# Substitutions in a minibinder against a Rhodobacterales Tat pathway signal sequence domain protein

The target was a Tat pathway signal sequence domain protein from Rhodobacterales.

Target sequence: MRISTLWHIAIVLSVAAPAAAEEVANEQKISVELNTAQTTDTACRLSFLIQNDHAADIDRAAYEAVLFNAEGGVQQLTLLDFGALPAGRARVRQFEFAGMACSGLSSILINGASTCEAEGLGADVCATTLELSSRTEIGLLG

Starting minibinder: MKLLEKFSKGNKSVYILYLGDTDDLDDPNSIDMLTVSTVEYDGDDPLVKIKSKRFKKYKDALKAYEKKVKELKQ

Backbone model:
Amino acid sequence: MRISTLWHIAIVLSVAAPAAAEEVANEQKISVELNTAQTTDTACRLSFLIQNDHAADIDRAAYEAVLFNAEGGVQQLTLLDFGALPAGRARVRQFEFAGMACSGLSSILINGASTCEAEGLGADVCATTLELSSRTEIGLLG
Amino acid sequence: MKLLEKFSKGNKSVYILYLGDTDDLDDPNSIDMLTVSTVEYDGDDPLVKIKSKRFKKYKDALKAYEKKVKELKQ
């Protein structure tokens, strides 16, 4: 007699706990968001919102970047020098690229840090803790 | 990608960036991308203005770079 079969049904209350939100354990990060892209009369103006969530100031963070055109080819190489990133503060930095419309760009690739002056955090922090996002049609990758 | 040259004076700078498929800048068969950029920024202003020109040959990029360095030193 298969009395154990009834217990199988009643016991499958091992409800998967609601998935805990996947915790991003790295609270210490540098967030870079491409916030706006605006074509001016003479240039593409890109505005970045940068936030240093580390416990110490970053005296200078600059990145090597590749701008890709609408066809996906390399348009231009550039430095994105964000300057000083005070601990726990947001900062806006704007770059105007002369002679182009923003509609001509598909994405920006952050290819590495060219400068990382981060006493107490280590020389690798600018690249290894970087988180990227975009609110625009232009992708920000890295 | 490599920063090959950089010069700064005051709120202006000029640099050469290189992206290529070899480390040999003089290889005539390499497929290279070189950008010479002039940059103007204010320490108190969030705006950085960048004007750039692409080159296929390092010698041409270097000539353009040296011209801009001379202009900045005046």
């Amino acid at each position: 007699m298969r009395i154990s079969t009834l217990w199988h049904i009643a016991i499958v209350l091992s409800v998967a706990a609601p998935a805990a939100a996947e915790e991003v354990a790295n609270e210490q990060k540098i967030s870079v968001e491409l916030n706006t892209a605006q074509t001016t009369d003479t240039a593409c103006r890109l505005s970045f919102l940068i936030q240093n969530d580390h416990a110490a100031d970053i005296d200078r963070a600059a990145y090597e970047a590749v701008l890709f055109n609408a066809e996906g080819g390399v348009q231009q190489l550039t430095l994105l020098d964000f300057g000083a990133l005070p601990a726990g503060r947001a900062r806006v930095r704007q770059f105007e690229f002369a002679g182009m419309a923003c509609s001509g760009l598909s994405s920006i690739l952050i290819n590495g840090a060219s400068t990382c002056e981060a006493e107490g955090l280590g020389a690798d922090v600018c690249a290894t803790t970087l988180e990227l996002s975009s609110r625009t049609e232009i992708g920000l990758l890295g | 990608m490599k920063l090959l040259e950089k010069f700064s004076k005051g709120n202006k700078s000029v640099y050469i960036l290189y992206l290529g498929d070899t480390d040999d800048l003089d290889d005539p068969n390499s497929i290279d991308m070189l950008t010479v950029s002039t940059v103007e920024y204010d320490g108190d202003d969030p705006l950085v203005k960048i004007k750039s020109k692409r080159f296929k040959k390092y010698k041409d990029a270097l000539k353009a770079y040296e011209k801009k360095v001379k202009e900045l030193k005046q």

All structures and changes in binding described here were predicted, not measured.

Step 1. Lysine in place of the binder's Met1, with tyrosine in place of Ser37, was predicted to weaken binding greatly. Met1 had rested against the target's Glu64, Val66, Leu77 and Asn111, while Ser37 had grazed Leu77. The variant could not be placed reliably on the target, so the cause was unclear. The starting design was retained.

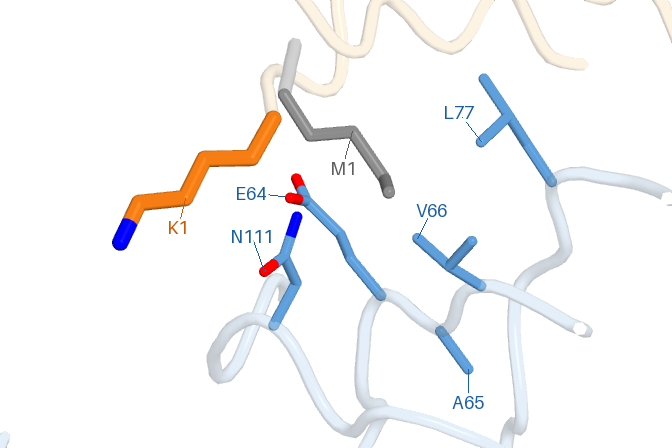
Lysine in place of Met1 near target Glu64, Val66, Leu77 and Asn111, with the old side chain gray, the new one orange and target residues blue. In every panel, a dashed line is a polar contact in that particular model; some don't hold up in repeat predictions, and the text doesn't count them.

Step 2. Arginine in place of Met1 and isoleucine in place of Met33 gave a poorer predicted binder. Ile33 preserved the contacts with target Val74 and Leu77, but Arg1 gave up methionine's packing and only brushed Glu64. A nearby opposite charge may have been a poor exchange for nonpolar contact.

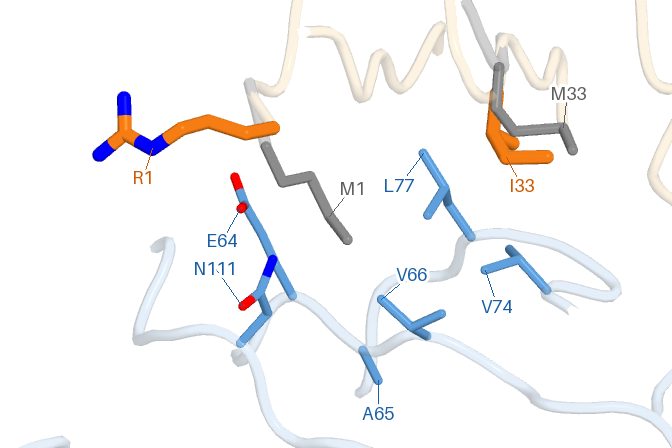
Arginine in place of Met1 and isoleucine in place of Met33, near target Glu64, Val74 and Leu77.

Step 3. Glutamine in place of Lys6, with methionine in place of Leu47, was predicted to be deleterious. Lys6 had no lasting partner, and Gln6 scarcely reached target Leu79. Met47 kept leucine's contacts with target Gln94 and Glu96 and added Arg45, so the contacts did not explain the decline.

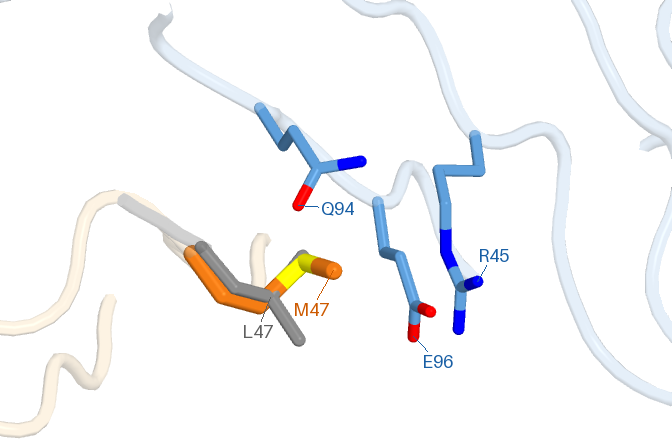
Methionine in place of Leu47, beside target Arg45, Gln94 and Glu96.

Step 4. Phenylalanine in place of Leu19, on the binder's second strand, was predicted to weaken binding. Leucine had touched target Leu77, and the ring reached Val66 and Val74 as well. Wider hydrophobic contact was not enough, perhaps because the larger side chain fitted awkwardly.

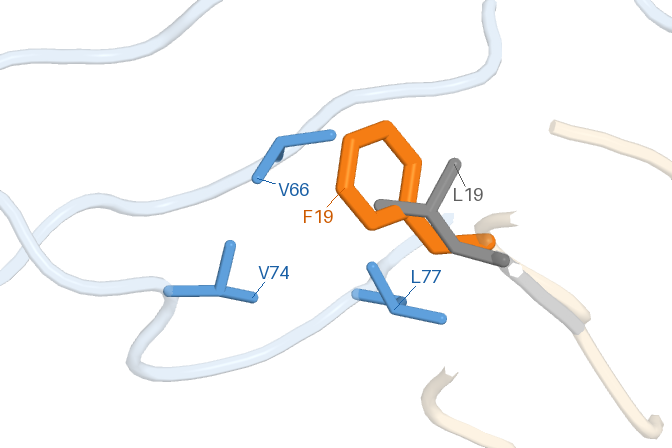
Phenylalanine in place of Leu19, with target Val66, Val74 and Leu77.

Step 5. Arginine in place of Leu17 and methionine in place of Ser37 made a much poorer predicted binder. Leu17 had lain against target Leu77, Thr78 and Leu79, whereas Arg17 formed a salt bridge with Glu64. Met37 reached target Thr78, but the binder's Tyr15 lost its hydrogen bonds and packing along that stretch. The new contacts apparently could not repay these losses.

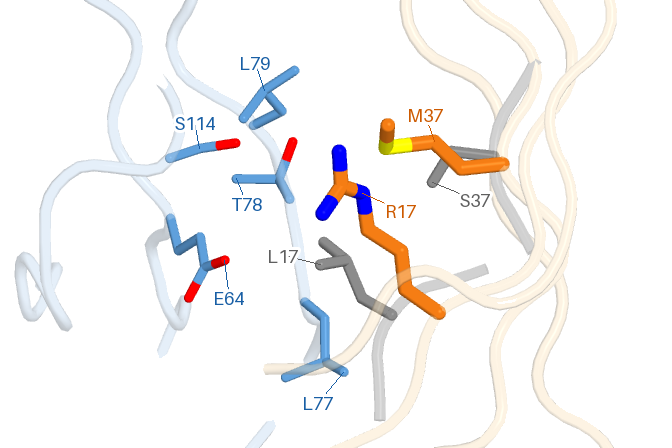
Arginine in place of Leu17 and methionine in place of Ser37, near target Glu64, Leu77, Thr78 and Leu79.

Step 6. Phenylalanine in place of Thr35, on the third strand, was predicted to strengthen binding. Threonine had touched target Leu77 and hydrogen-bonded to its backbone, while the ring spread across Val74, Gln75, Gln76 and Leu77. This broader packing seemed to outweigh losing both that bond and one between the binder's Ser52 and target Gln76. The variant became the best design so far.

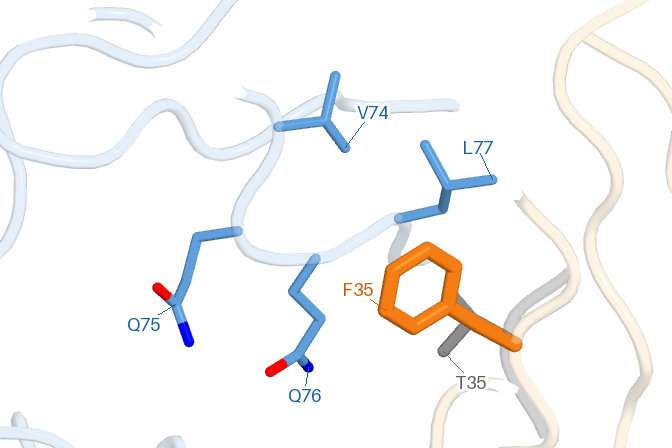
Phenylalanine in place of Thr35, alongside target Val74, Gln75, Gln76 and Leu77.

Step 7. Valine in place of Met1 and glutamate in place of Tyr41, added to the Phe35 design, were predicted to be neutral. Val1 retained contact with target Glu64 and Asn111 but not Val66 or Leu77. Glu41 formed a salt bridge with target Arg93, where tyrosine had lacked a steady partner. Gain and loss may have cancelled, and neither substitution was kept.

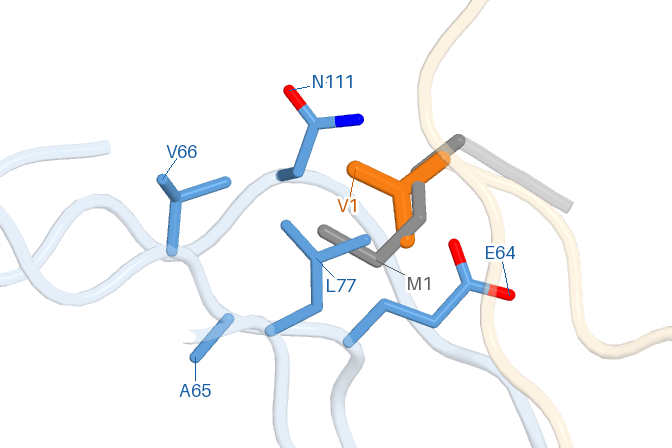
Valine in place of Met1, near target Glu64, Val66, Leu77 and Asn111.

Step 8. Isoleucine in place of Val48, on the fourth strand, left predicted binding about the same. Both residues made backbone hydrogen bonds with target Gln94 and Glu96 and leaned on Phe95. Strands pair through main-chain atoms, which probably explained why an extra carbon mattered little.

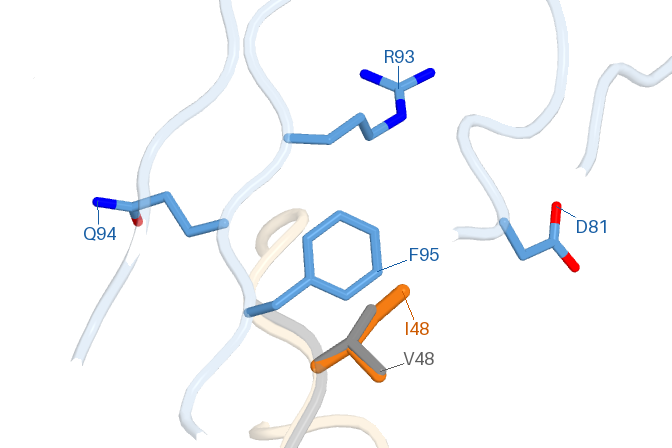
Isoleucine in place of Val48, beside target Gln94 and Phe95.

Step 9. Arginine in place of Ile50 was predicted to be strongly deleterious. Isoleucine had paired with the target backbone at Glu96 and Ala98 while its side chain met Phe97. No dependable bound arrangement emerged for the variant, but a long, charged side chain plausibly suited this nonpolar site badly.

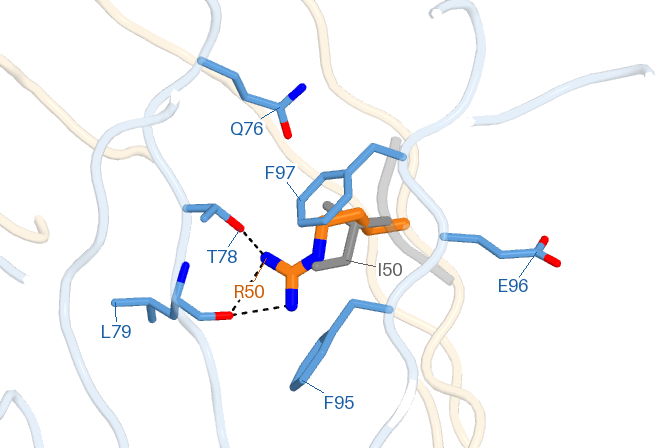
Arginine in place of Ile50, among target Phe95, Glu96 and Phe97.

Step 10. Threonine in place of Val48 was predicted to be neutral. Similar to valine in shape, it preserved the backbone bonds to target Gln94 and Glu96 and the contact with Phe95. The position appeared to accept a hydroxyl group while the strands stayed paired.

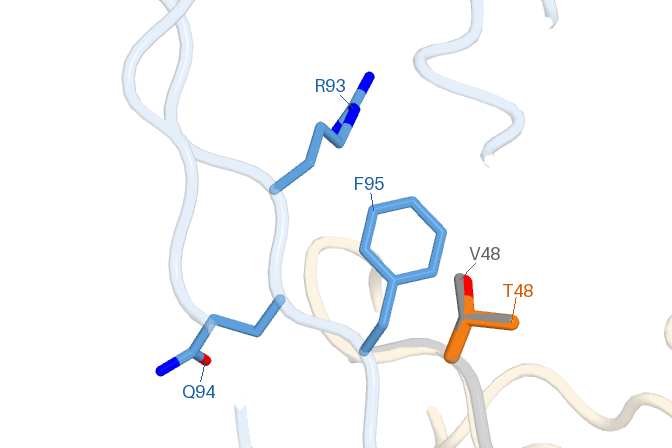
Threonine in place of Val48, with target Arg93, Gln94 and Phe95.

Step 11. Phenylalanine in place of Leu17 and isoleucine in place of Leu19 produced a far poorer predicted binder. Phe17 still met target Leu77, Thr78 and Leu79, and Ile19 still met Leu77. However, the binder's Tyr15 lost its hydrogen bonds to Thr78 and the Leu79 backbone, suggesting that the new shapes disturbed a neighbor despite remaining hydrophobic.

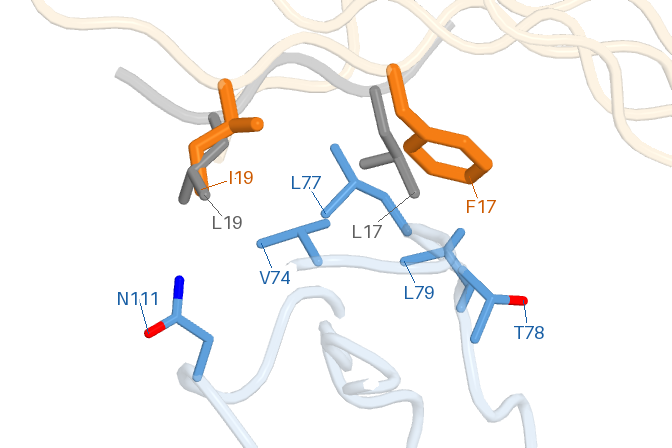
Phenylalanine in place of Leu17 and isoleucine in place of Leu19, near target Leu77, Thr78 and Leu79.

Step 12. With phenylalanine in place of Val48, predicted binding was essentially unchanged. The backbone bonds to target Gln94 and Glu96 survived again, as did contact with Phe95, reinforcing the inference that the main chain mattered most here. The best design so far kept valine.

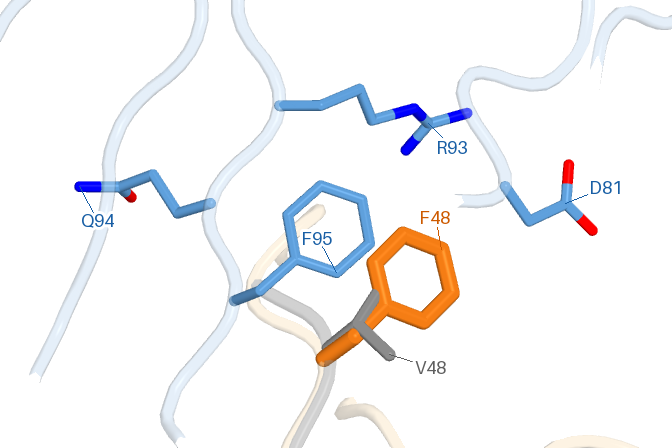
Phenylalanine in place of Val48, beside target Gln94 and Phe95.

Step 13. Phenylalanine in place of Lys6, with valine in place of Tyr18, gave a better predicted binder. In the Phe35 design, Lys6 on the first strand had sat near the target's likewise positive Arg60, whereas Phe6 settled against Leu79. Position 18 only grazed target Leu77 before and after. Trading repulsion for hydrophobic contact was a plausible explanation, although neither substitution was tested alone. Both joined Phe35 in the best design so far.

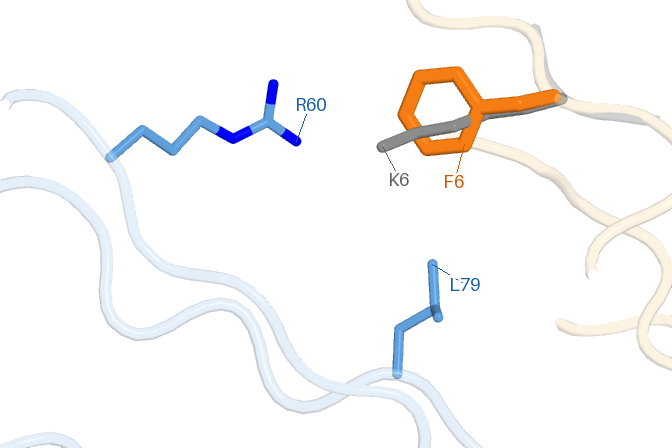
Phenylalanine in place of Lys6, with target Arg60 and Leu79.

Step 14. Asparagine in place of Leu47 and leucine in place of Ile50 were predicted to weaken binding sharply. Asn47 lost most of leucine's contact with target Gln94 and Glu96. Leu50 still touched target Phe97 but lacked the backbone bonds to Glu96 and Ala98, and the binder's Val48 lost its bond to Glu96. The strand pairing seemed to have partly unzipped.

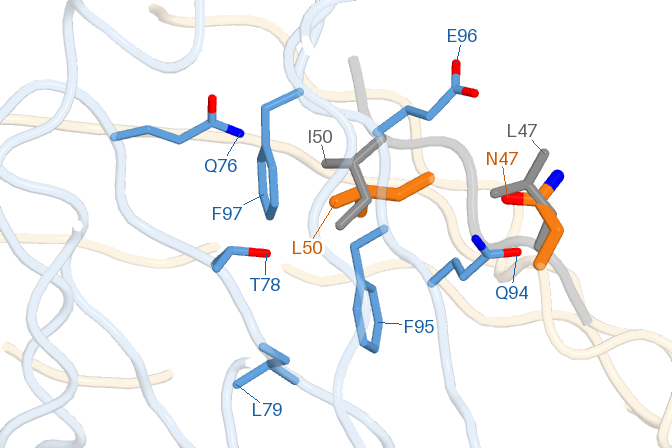
Asparagine in place of Leu47 and leucine in place of Ile50, along target Gln94 to Phe97.

Step 15. Aspartate in place of Leu17, with arginine in place of Lys49, was predicted to be highly deleterious. Asp17 held on to target Leu77 but lost Glu64, Thr78 and Leu79. Arg49 turned a glancing contact with target Glu96 into a salt bridge, yet also approached the positive Arg45. Lost packing and charge repulsion could both have contributed.

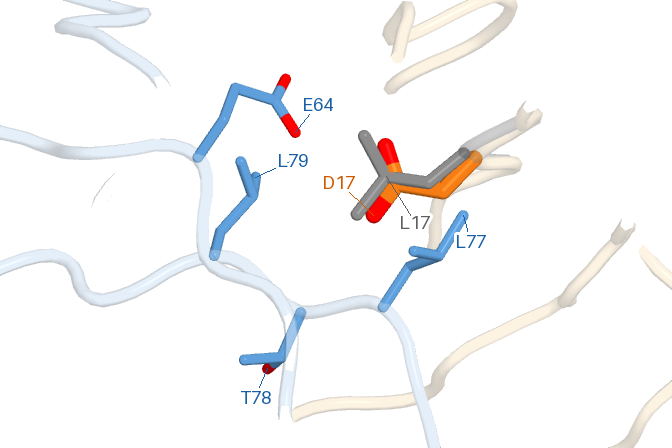
Aspartate in place of Leu17, near target Glu64, Leu77, Thr78 and Leu79.

Step 16. Methionine in place of Tyr15 and valine in place of Met33 yielded a poorer predicted binder. Val33 kept target Val74 and added Leu77. Met15 touched target Leu79 but could not reproduce tyrosine's hydrogen bonds, and the binder's Leu3 and Phe6 lost their hold on Leu79. The losses around that leucine were the likelier cause.

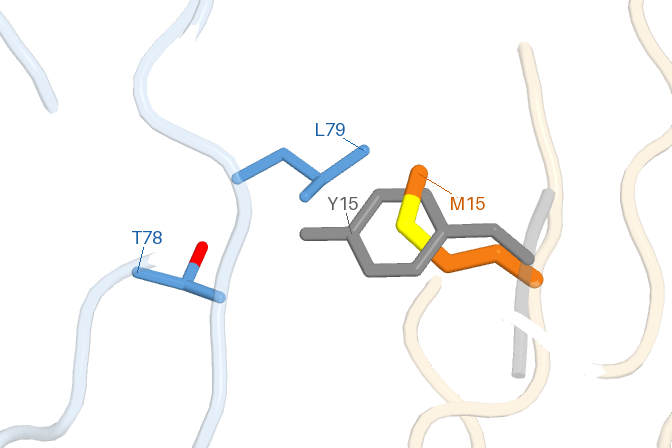
Methionine in place of Tyr15, beside target Thr78 and Leu79.

Step 17. Tyrosine in place of Asp42 and glutamate in place of Pro46 were predicted to be neutral. Position 42 had no persistent target contact with either side chain. In the loop, Glu46 made a backbone hydrogen bond to target Gln94, which proline had only skimmed in the best design so far, but this brought no evident net gain.

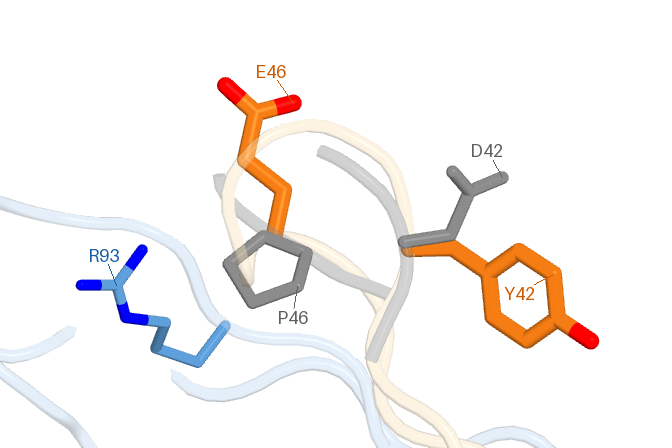
Tyrosine in place of Asp42 and glutamate in place of Pro46, with target Arg93.

Step 18. Lysine in place of Asp32, on the third strand, made no appreciable difference to predicted binding. Neither residue engaged the target steadily, which probably explained why reversing the charge was tolerated. Aspartate was retained.

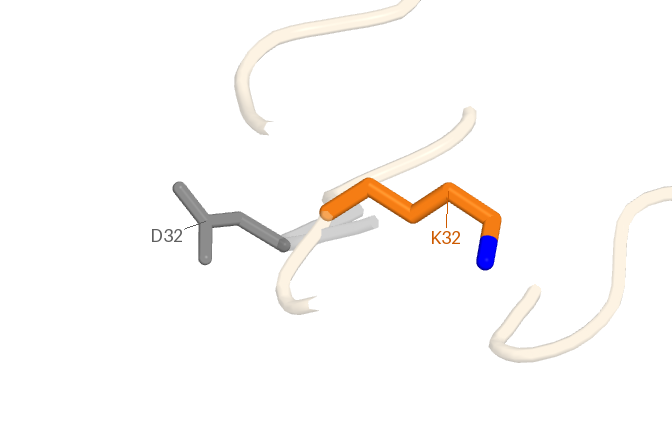
Lysine in place of Asp32, with no target residue near enough to show.

Step 19. Isoleucine in place of both Leu17 and Leu47 was predicted to weaken binding. Ile47 kept target Gln94 and Glu96 and added Arg45, but Ile17 retained only Leu77, losing Glu64, Thr78 and Leu79. Branching closer to the backbone may have reduced the reach of position 17.

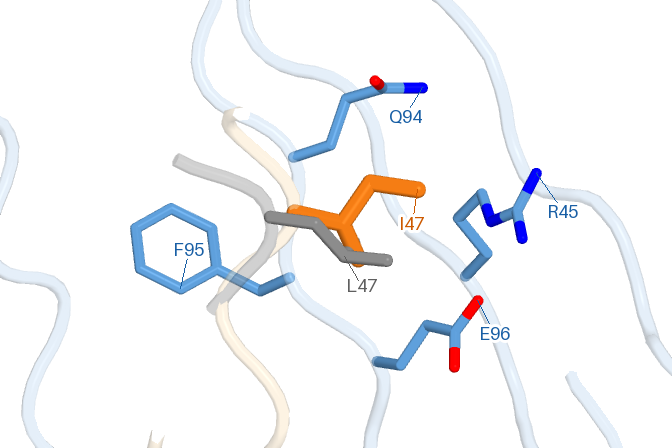
Isoleucine in place of Leu47, near target Arg45, Gln94 and Glu96.

The best design overall came from step 13, with phenylalanine in place of Lys6 and Thr35 and valine in place of Tyr18. It was a better predicted binder than the starting design, and its interface was modelled with confidence.

Final sequence: MKLLEFFSKGNKSVYILVLGDTDDLDDPNSIDMLFVSTVEYDGDDPLVKIKSKRFKKYKDALKAYEKKVKELKQ

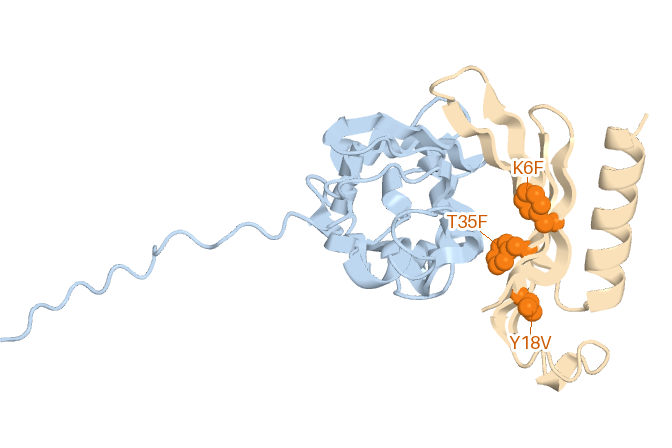
The final complex, with the target pale blue, the binder pale orange and side chains that differ from the start as orange spheres.

The predictions favored a binder that engaged two stretches of the target. Along target Val74 to Leu79, they favored well-fitted hydrophobic side chains: an aromatic ring at binder position 35, leucines at 17 and 19, and tyrosine at 15 to combine packing with hydrogen bonds. Phenylalanine at 6, tested only together with valine at 18, added cover over target Leu79, and position 1 appeared to suit a nonpolar residue. Along target Gln94 to Ala98, they favored intact backbone pairing through binder positions 48 and 50. Position 48 accepted valine, isoleucine, threonine or phenylalanine, whereas designs fared best with isoleucine at 50 and leucine at 47.

The predictions disfavored arginine at binder position 50 and phenylalanine at 19. On the less direct evidence of paired substitutions, they also disfavored positive charge at 1, a change of charge or shape at 17, and loss of the Tyr15 hydrogen bonds. No variant that gained a salt bridge while giving up hydrophobic packing was a better predicted binder.